A helical surface crowded with charges is an awkward thing to grip. Its acids and bases are already comfortable in water, so a binder has to repay each one it covers while also fitting the nonpolar atoms between them. That is the problem on V-type ATP synthase subunit F from a Clostridiaceae bacterium, approached here with an antibody Fv.

Target: MAKVGVVGDLDSVIGFRALGMDVRAVRGGDEARDALTQLIKEGAAIIFLTEPLASSVQDIMDEVAEKMLPAVILIPSAGAATSIGRDRLRQSVRRATGMDILKQKLERSTETENE

Starting design: VH: QVQLVQSGAEVKKPGSSVKVSCKASGYTFTYYSIHWVRQAPGQGLEWIGYIFALLDKIEYNQKFKDKATITADESTNTAYMELSSLRSEDTAVYYCARYSGRFDYWGQGTLVTVSS VL: DIQMTQSPSTLSASVGDRVTITCSASSSSNYLHWYQQKPGKAPKLLIYTASKLESGVPARFSGSGSGTEFTLTISSLQPDDFATYYCHQSYGNLYTFGQGTKVEVK

The predicted pose of the binder on its target:
């Protein structure tokens, strides 16, 4: 199974951990570069990156765009930790993967949490 | 505490070569490209090329592809640029700079003087 | 080939003046950066990605623009600001500097 990474601010990305994604919560551009380069070294197939961090890693994104893997895909940040913000992020990931893997895993996590 | 420290000034004869070093510290060397930029006396900045060790990538400005050879030694966190077949017009200050989406840290510059 | 053109090449100004420097690029990219250089020293980053202020840079420096046209503004020139300014743009794997703008005492 291909490794999927997610890099962004904590509020935007924390929920993806329950879905088996490699979540890297970061506070700014330097940490984003470290996380992105580590995921590349670890052989990630897809890496999602919140849009505010893109300017710090545009050189890496340009270089890997010439390669088959990884795919680095920009997603919006959630802003506030709200259901609307999480829905925006989920929809962006679904569009990029062609699958609603996030919804499927979130439904499983919600059922476990209610126990 | 990111630092880029370059080798000292060089005086060379036409036709010879020179190898300038750039030792990096304070960050993970392979995670950032190192670029070389020259500035001839009284002139502006000219981009030469870069090495990005993480991605095994070396790129050159076409103007310098037959003049400059860029390498790196990851074990010493050092980038190198060798200039071959030196001419008087190669006299310049040569800078290394770290790229993080912009050139955020620069070496102090290495003056290479080519005179007969 | 791809070029970046700064205007003006030289600018005479007094302390307190508002100074504007422009950069025109032949390629559209918002990865445009501004650097300050004083004689005998390496360039220093001021503004990155058109409008973001680098840490430790005074707020009198600002940048604007997008695509192919960009502006560096110094709202009130200080004695420390007499220097040469360069724009720099990346496009793909290519990196290009403008020719520079020297800001000198009137």
């Amino acid at each position: 199974m291909a490794k999927v990474g997610v890099v962004g601010d904590l509020d935007s990305v924390i929920g993806f951990r329950a879905l088996g994604m490699d979540v890297r919560a970061v506070r700014g551009g330097d940490e984003a570069r470290d996380a992105l380069t580590q995921l590349i070294k670890e052989g990630a197939a897809i890496i999602f990156l919140t849009e505010p961090l893109a300017s710090s890693v545009q050189d890496i994104m340009d270089e890997v765009a010439e390669k088959m893997l990884p795919a680095v895909i920009l997603i919006p940040s959630a802003g506030a930790a709200t259901s609307i913000g999480r829905d925006r992020l989920r929809q962006s990931v679904r569009r990029a993967t062609g699958m609603d893997i996030l919804k499927q895993k979130l439904e499983r996590s919600t059922e476990t949490e209610n126990e | 505490q990111v630092q880029l420290v370059q080798s000292g000034a060089e005086v060379k004869k036409p036709g010879s070569s020179v190898k300038v070093s750039c030792k990096a510290s304070g960050y993970t060397f392979t995670y950032y490209s190192i670029h070389w930029v020259r500035q001839a006396p009284g002139q502006g900045l000219e981009w030469i090329g870069y090495i990005f060790a993480l991605l095994d990538k070396i790129e050159y400005n076409q103007k310098f592809k037959d003049k400059a050879t860029i390498t790196a030694d990851e074990s010493t966190n050092t980038a190198y640029m060798e200039l071959s077949s030196l001419r008087s017009e190669d006299t310049a200050v040569y800078y290394c700079a770290r790229y993080s989406g912009r050139f955020d840290y620069w070496g102090q510059g290495t003056l290479v003087t080519v005179s007969s | 080939d791809i070029q970046m053109t700064q205007s003006p090449s030289t600018l005479s100004a007094s302390v307190g003046d508002r100074v504007t420097i422009t950069c025109s690029a032949s390629s559209s990219s918002n990865y445009l950066h501004w650097y300050q250089q004083k004689p005998g020293k390496a360039p220093k980053l001021l503004i990155y990605t058109a409008s973001k202020l680098e840490s430790g840079v005074p707020a009198r420096f600002s940048g604007s623009g997008s695509g192919t046209e960009f502006t560096l503004t110094i709202s009130s020139l200080q004695p420390d600001d007499f220097a040469t300014y360069y724009c720099h743009q990346s496009y793909g794997n290519l990196y290009t500097f403008g020719q520079g703008t020297k800001v000198e005492v009137k």

All structures and changes in binding come from computation, and none has been checked by measurement. Numbering runs sequentially along each chain, with binder residues marked VH or VL.

At the start, the first VH loop lies against target Arg33 and its neighbors, the second reaches from target Thr37 across to Glu66, and the third joins VL around target Gln58. Each step mutates the best design so far, called the template.

Q: What is the expected binding outcome of VH K57Q?

A: Probably diminished binding. VH Lys57 forms salt bridges with target Glu63 and Glu66, which neutral glutamine cannot do. The variant has no reliable pose, so the missing charge is a likely explanation only.

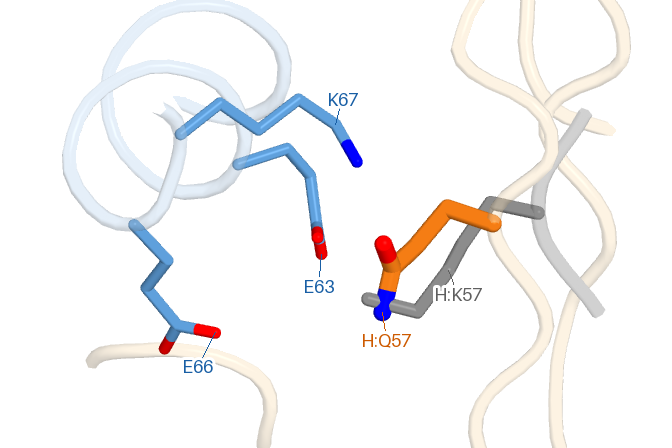
VH K57Q, with the old side chain in gray, the new one in orange, and target Glu63, Glu66 and Lys67 in blue. In every panel, a dashed line is a polar contact in that particular model; the description keeps to bonds found in a majority of the models.

Q: Which direction does predicted affinity move with VH Y32K?

A: Sharply downward. VH Tyr32 rests against target Arg33, and the lysine variant cannot be placed with confidence. Trading an aromatic ring for a positive charge beside arginine plausibly invites repulsion.

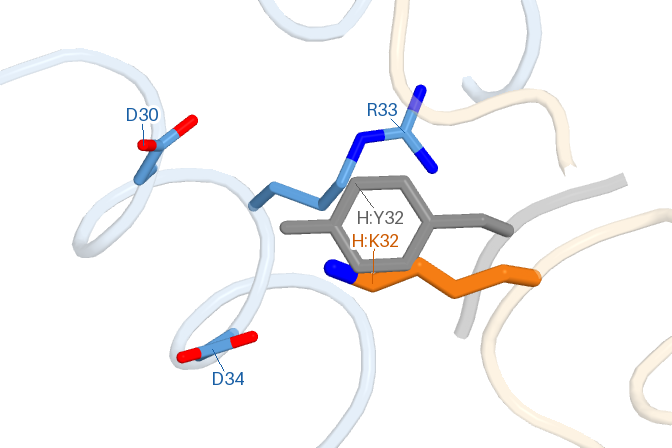
VH Y32K near target Asp30, Arg33 and Asp34.

Q: Is VH Y99W with VL Y31L a predicted gain, loss or neutral change?

A: A large loss. VH Tyr99 hydrogen-bonds to target Gln58 and leans on Asp59, while VL Tyr31 covers target Ser55 and Gln58. Both hydroxyls disappear, but with no trustworthy pose, neither mutation can be singled out.

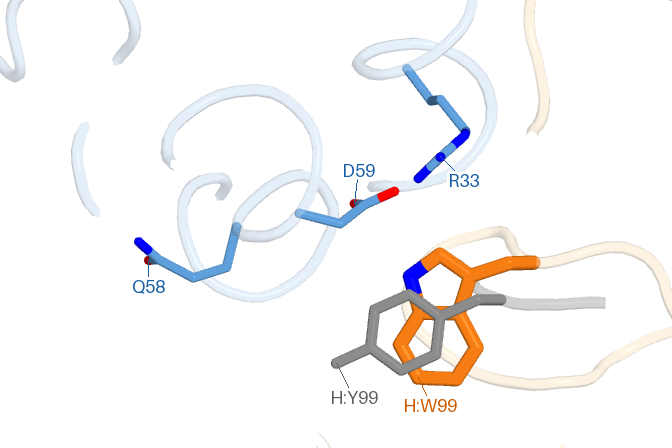
VH Y99W near target Arg33, Gln58 and Asp59.

Q: Would the VH Y31I variant bind less well than the template?

A: No, it is predicted to bind far better, and it becomes the template. VH Tyr31 spreads over target Asp34, Thr37, Gln38 and Lys41. Isoleucine keeps the backbone hydrogen bond to target Arg33 and nestles against Arg33 and Thr37. The binder shifts, giving up VL packing at target Ser55 and the bond from VH Tyr99 to target Gln58. The compact, branched side chain may allow a better overall fit, though the contacts alone do not explain so large a gain.

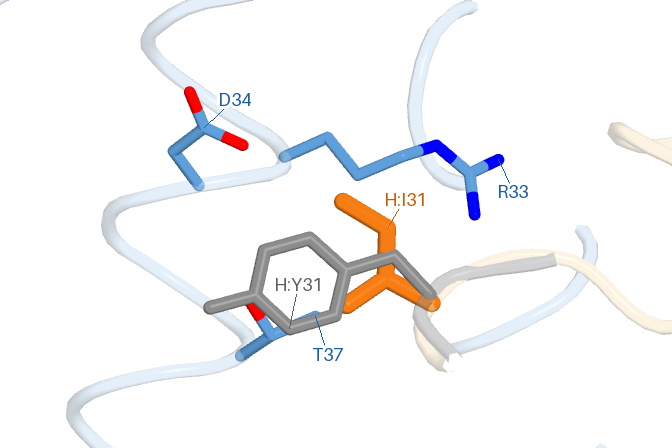
VH Y31I near target Arg33, Asp34 and Thr37, with the old binder overlaid on the new pose.

Q: Is binding impaired by VH T30Q with VL Y31L?

A: Yes, the prediction is weaker binding. VH position 30 only grazes target Lys41 either way, and VL Leu31 meets target Gln58 as the tyrosine does. VL Asn93 even gains a hydrogen bond to target Glu66, so the contacts leave the decline unexplained.

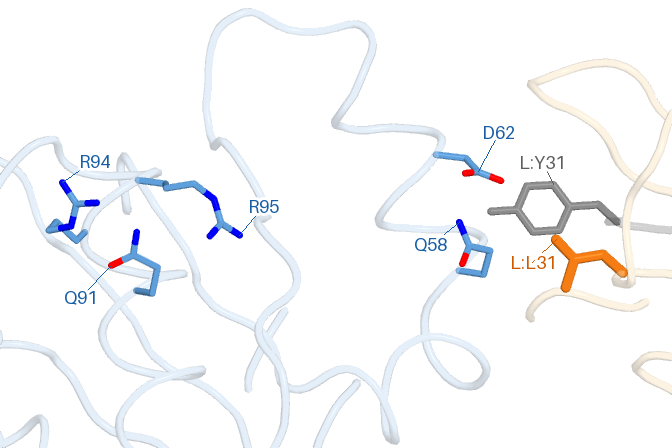
VL Y31L near target Gln58, Asp62 and Arg94.

Q: If we introduce VL Y91L and VL N93D, should we expect improvement?

A: No, expect no meaningful change, and the template stays. VL position 91 has no lasting contact in either form. VL Asn93 brushes target Glu66, whereas aspartate puts a negative charge near both Glu63 and Glu66. A new hydrogen bond from VL Tyr31 to target Asp62 may offset that repulsion.

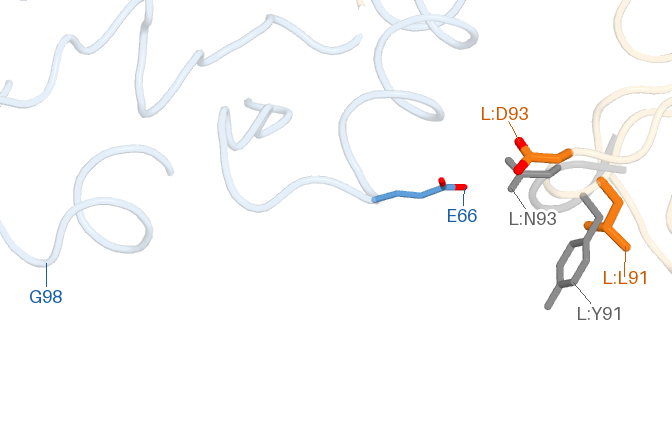
VL N93D and VL Y91L, shown with target Glu66 and Gly98.

Q: What is the expected outcome of VH K57S with VH G101R?

A: Probably diminished binding. VH Ser57 hydrogen-bonds to target Glu63 and Lys67 but forfeits both of the lysine's salt bridges. VH position 101 stays marginal, skimming target Ser55 and Ser56 instead of Asp59. Lost charge would fit the K57Q result, although the arginine may contribute.

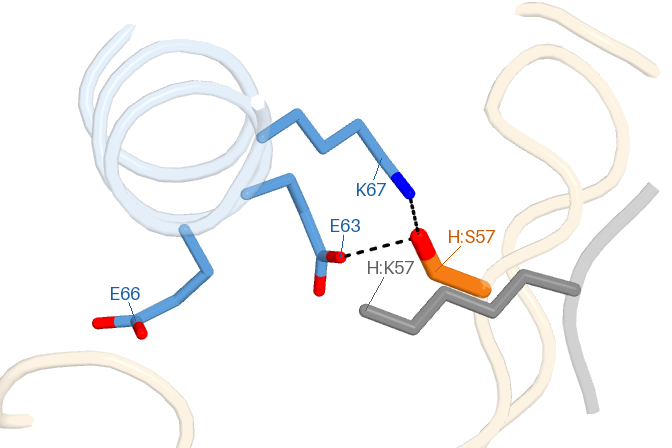
VH K57S near target Glu63, Glu66 and Lys67.

Q: Which way does computed affinity move with VH Y32I and VL N30Y?

A: Steeply downward. VH Ile32 still touches target Arg33, and VL position 30 finds no steady partner before or after. The pose shifts and recovers the target Ser55 and Gln58 contacts lost with VH Y31I. Those gains cannot explain the drop, a reminder that added contacts need not mean a better design.

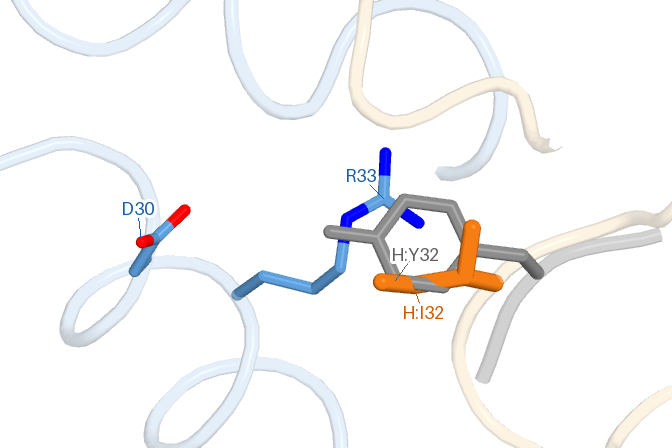
VH Y32I near target Asp30 and Arg33.

Q: Does VH Y32L with VH S100N count as gain, loss or neutral?

A: A large predicted loss, with no dependable pose to inspect. In the template, VH Tyr32 lies on target Arg33, while VH Ser100 only skirts target Arg33, Ser56 and Asp59. Lysine, isoleucine and leucine at VH position 32 all accompany steep declines, suggesting that the ring matters, though only lysine is tested alone.

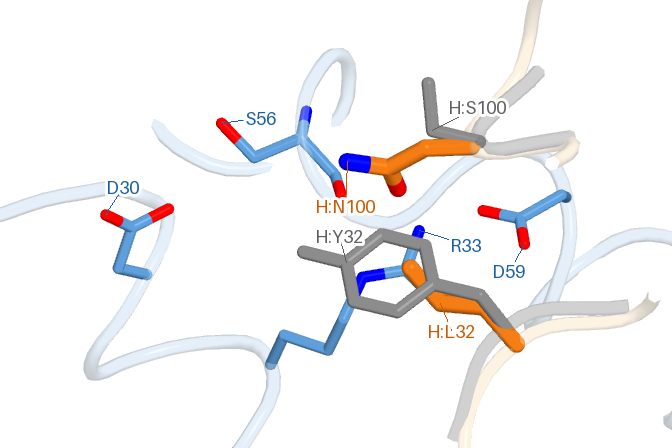
VH S100N and VH Y32L, overlaid on the earlier pose near target Asp30, Arg33, Ser56 and Asp59.

Q: Would VH L55R with VL Y31M bind less well than the template?

A: Yes, far less well in the model. VH Leu55 sits against target Glu63, but arginine there lands near the like charge of target Lys67. VL Met31 scarcely reaches target Gln58, which the tyrosine covers, and VH Tyr50 loses its packing against target Glu63. Repulsion and looser packing could both contribute.

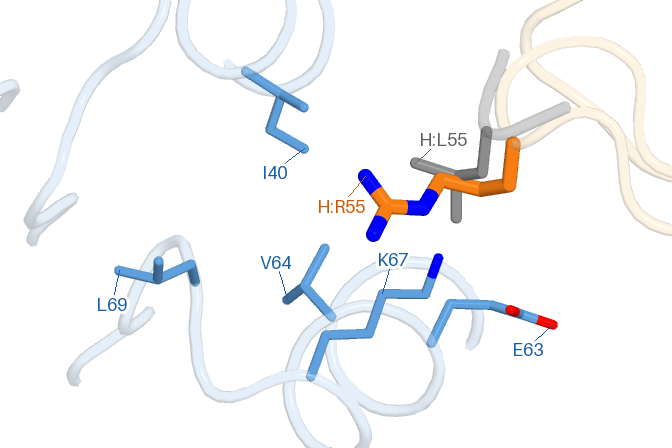
VH L55R near target Ile40, Glu63, Val64 and Lys67.

Q: Is binding impaired by VL S90A with VL N93K?

A: Not at all; predicted binding is enhanced, and both mutations join the template. Where VL Asn93 hardly reaches target Glu66, lysine forms salt bridges with Glu63 and Glu66. VL position 90 goes from no stable contact to a faint one with target Gln58.

The pose also moves. VH Ile31 picks up target Asp34, and VH Tyr32 and Tyr99 hydrogen-bond to target Asp30 and Gln58, respectively. Target Glu63 loses its packing with VH Phe52 and its salt bridge to VH Lys57. Charge pairing is an appealing explanation, but the lysine is not tested alone.

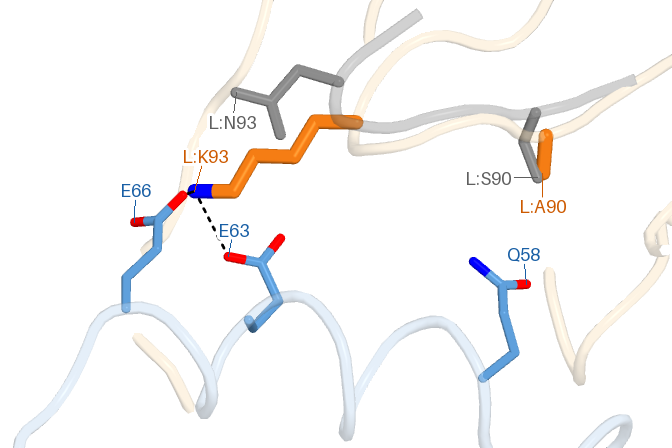
VL N93K and VL S90A near target Gln58, Glu63 and Glu66, with the old binder overlaid on the new pose.

Q: If we introduce VH S100R and VH G101L, should the binder improve?

A: No, expect a steep decline. The original small residues touch the target only lightly. VH Arg100 pairs with target Asp30 but approaches positive Arg33, while VH Leu101 presses on target Ser56, Gln58 and Asp59. The binder shifts, gaining packing through VH Phe52 and Leu55 but losing the hydrogen bonds of VH Tyr32 and Tyr99. The added bulk may push it out of a favorable position.

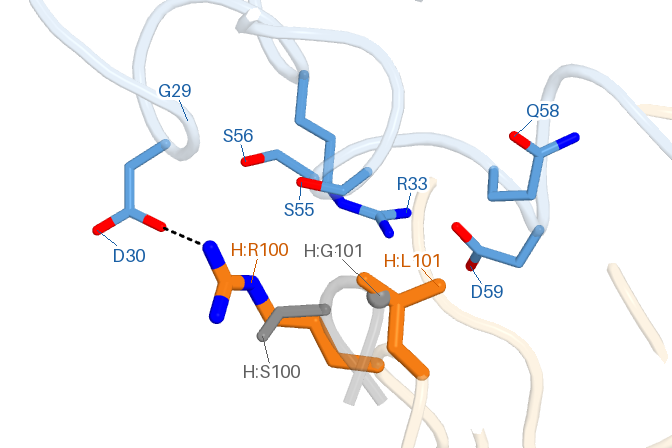
VH G101L and VH S100R near target Asp30, Arg33, Ser56, Gln58 and Asp59.

Q: What binding outcome is expected from VH I31K with VH Y99I?

A: Probably much weaker binding. VH Lys31 keeps the backbone bond and gains a salt bridge to target Asp34, but loses isoleucine's packing. VH Ile99 retains target Asp59 and lets go of Gln58. Packing by VH Lys57 and VL Thr49 also fades, although VH Phe52 regains target Glu63. The new charge pair apparently cannot cover the losses.

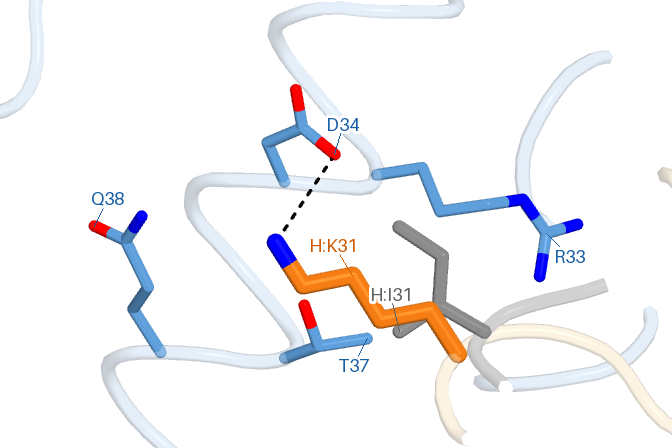
VH I31K near target Arg33, Asp34, Thr37 and Gln38.

Q: Which direction does predicted affinity move with VH L54F and VH L55F?

A: Upward, and the pair is carried forward. VH Phe54 keeps leucine's contacts with target Thr37 and Lys41 and adds Ile40. VH Phe55 extends from target Glu63 to Ile60, Val64 and Lys67. Elsewhere, VH Phe52 adds target Asp59 and Glu63, and VH Arg98 forms a salt bridge with target Asp30. The larger rings appear to reach nonpolar surface between the charges.

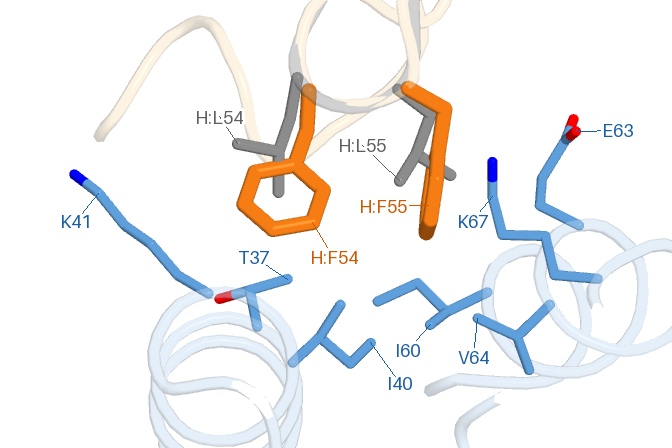
VH L54F and VH L55F near target Thr37, Ile40, Lys41, Ile60, Glu63, Val64 and Lys67.

Q: Is VH I31Y with VH S100Y a gain, a loss or neutral?

A: A predicted loss. VH Tyr100 goes beyond serine's light touch, hydrogen-bonding to target Asp30 and covering Gly29 and Ser56. However, VH Arg98 loses its salt bridge to that aspartate, and VL Thr49 its hydrogen bond to target Ser55. VH Tyr31 also gives up packing against target Arg33, consistent with the earlier preference for isoleucine.

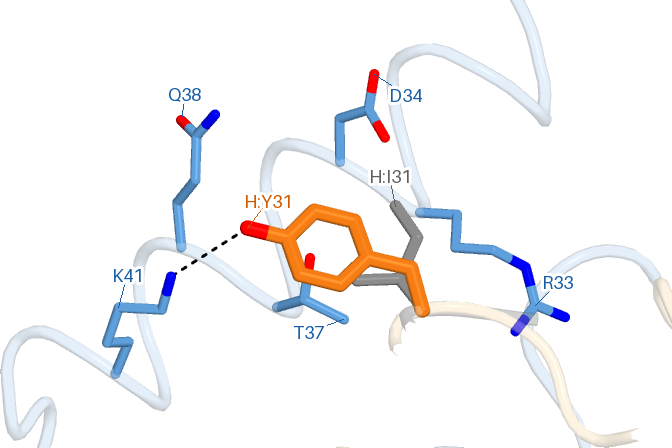
VH I31Y near target Arg33, Asp34, Thr37, Gln38 and Lys41.

Q: Would the VH F55P variant bind less well than the template?

A: Yes, it is predicted to bind far less well. Proline keeps only target Glu63, abandoning Ile60, Val64 and Lys67. This single mutation supports the value of the ring's reach, though proline may also constrain the loop's backbone.

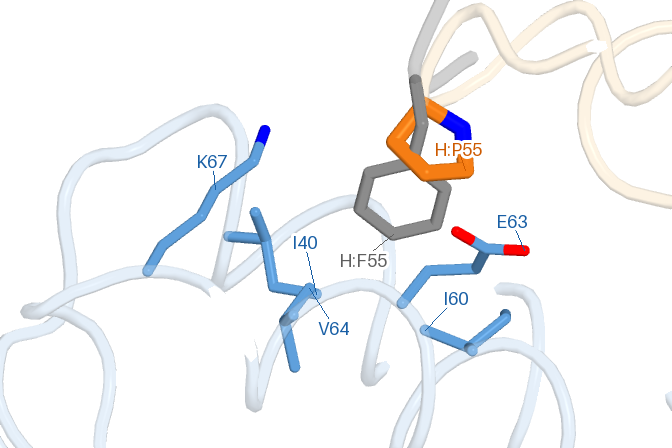
VH F55P near target Ile60, Glu63, Val64 and Lys67.

Q: Is binding impaired by VH I31R with VH Y99R?

A: Yes, computed binding is impaired. VH Arg31 forms a salt bridge with target Asp34 and keeps Thr37 and the backbone bond, but no longer lies against Arg33. VH Arg99 holds target Asp59 and loses Gln58. The VH Arg98 salt bridge disappears, and VH Glu59 comes close to target Glu66, another acid. Again, added charge seems a poor trade for the existing fit.

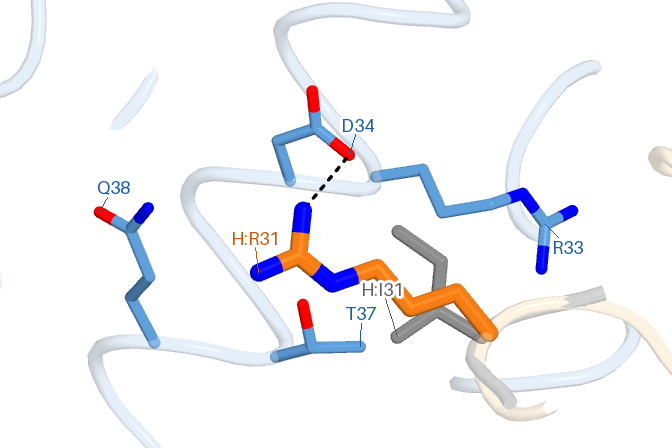
VH I31R near target Arg33, Asp34, Thr37 and Gln38.

The best design overall carries VH Y31I, L54F and L55F with VL S90A and N93K. It is predicted to bind far better than the starting design, and its interface is modelled with confidence.

Final design: VH: QVQLVQSGAEVKKPGSSVKVSCKASGYTFTIYSIHWVRQAPGQGLEWIGYIFAFFDKIEYNQKFKDKATITADESTNTAYMELSSLRSEDTAVYYCARYSGRFDYWGQGTLVTVSS VL: DIQMTQSPSTLSASVGDRVTITCSASSSSNYLHWYQQKPGKAPKLLIYTASKLESGVPARFSGSGSGTEFTLTISSLQPDDFATYYCHQAYGKLYTFGQGTKVEVK

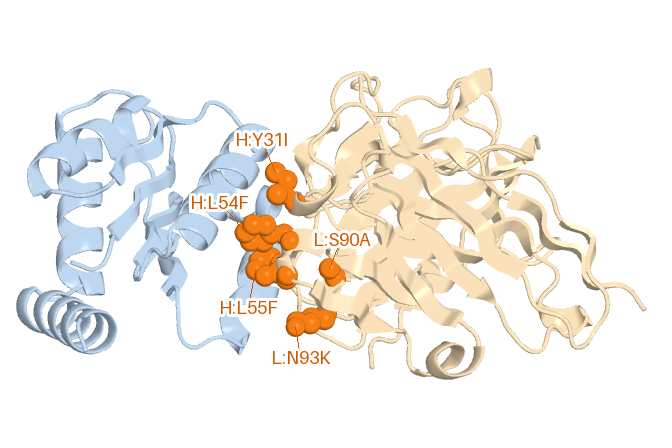
The final complex, with the target in pale blue, the binder in pale orange and the side chains that differ from the start as orange spheres.

So what does this target want? Around target Arg33, the predictions favor close packing, with a compact hydrophobic isoleucine at VH position 31 and a tyrosine at VH position 32. Over target Ile40, Ile60 and Val64, they favor aromatic rings at VH positions 54 and 55, introduced together beside VH Phe52. Facing target Glu63 and Glu66, they favor lysines at VH position 57 and VL position 93, with VH Tyr50 supplying a hydrogen bond. VH Tyr99 and VL Tyr31 cover target Gln58 and look worth keeping, although they are only ever replaced alongside other mutations.

The predictions discourage removing the charge of VH Lys57, placing proline at VH position 55 or adding bulk at VH positions 100 and 101. Variants that put a new positive side chain beside target Arg33 or Lys67 also fare poorly, even when it finds an acid to pair with. The favored binder directs its lysines at the paired glutamates and uses well-fitted nonpolar side chains where the target's charges are mixed.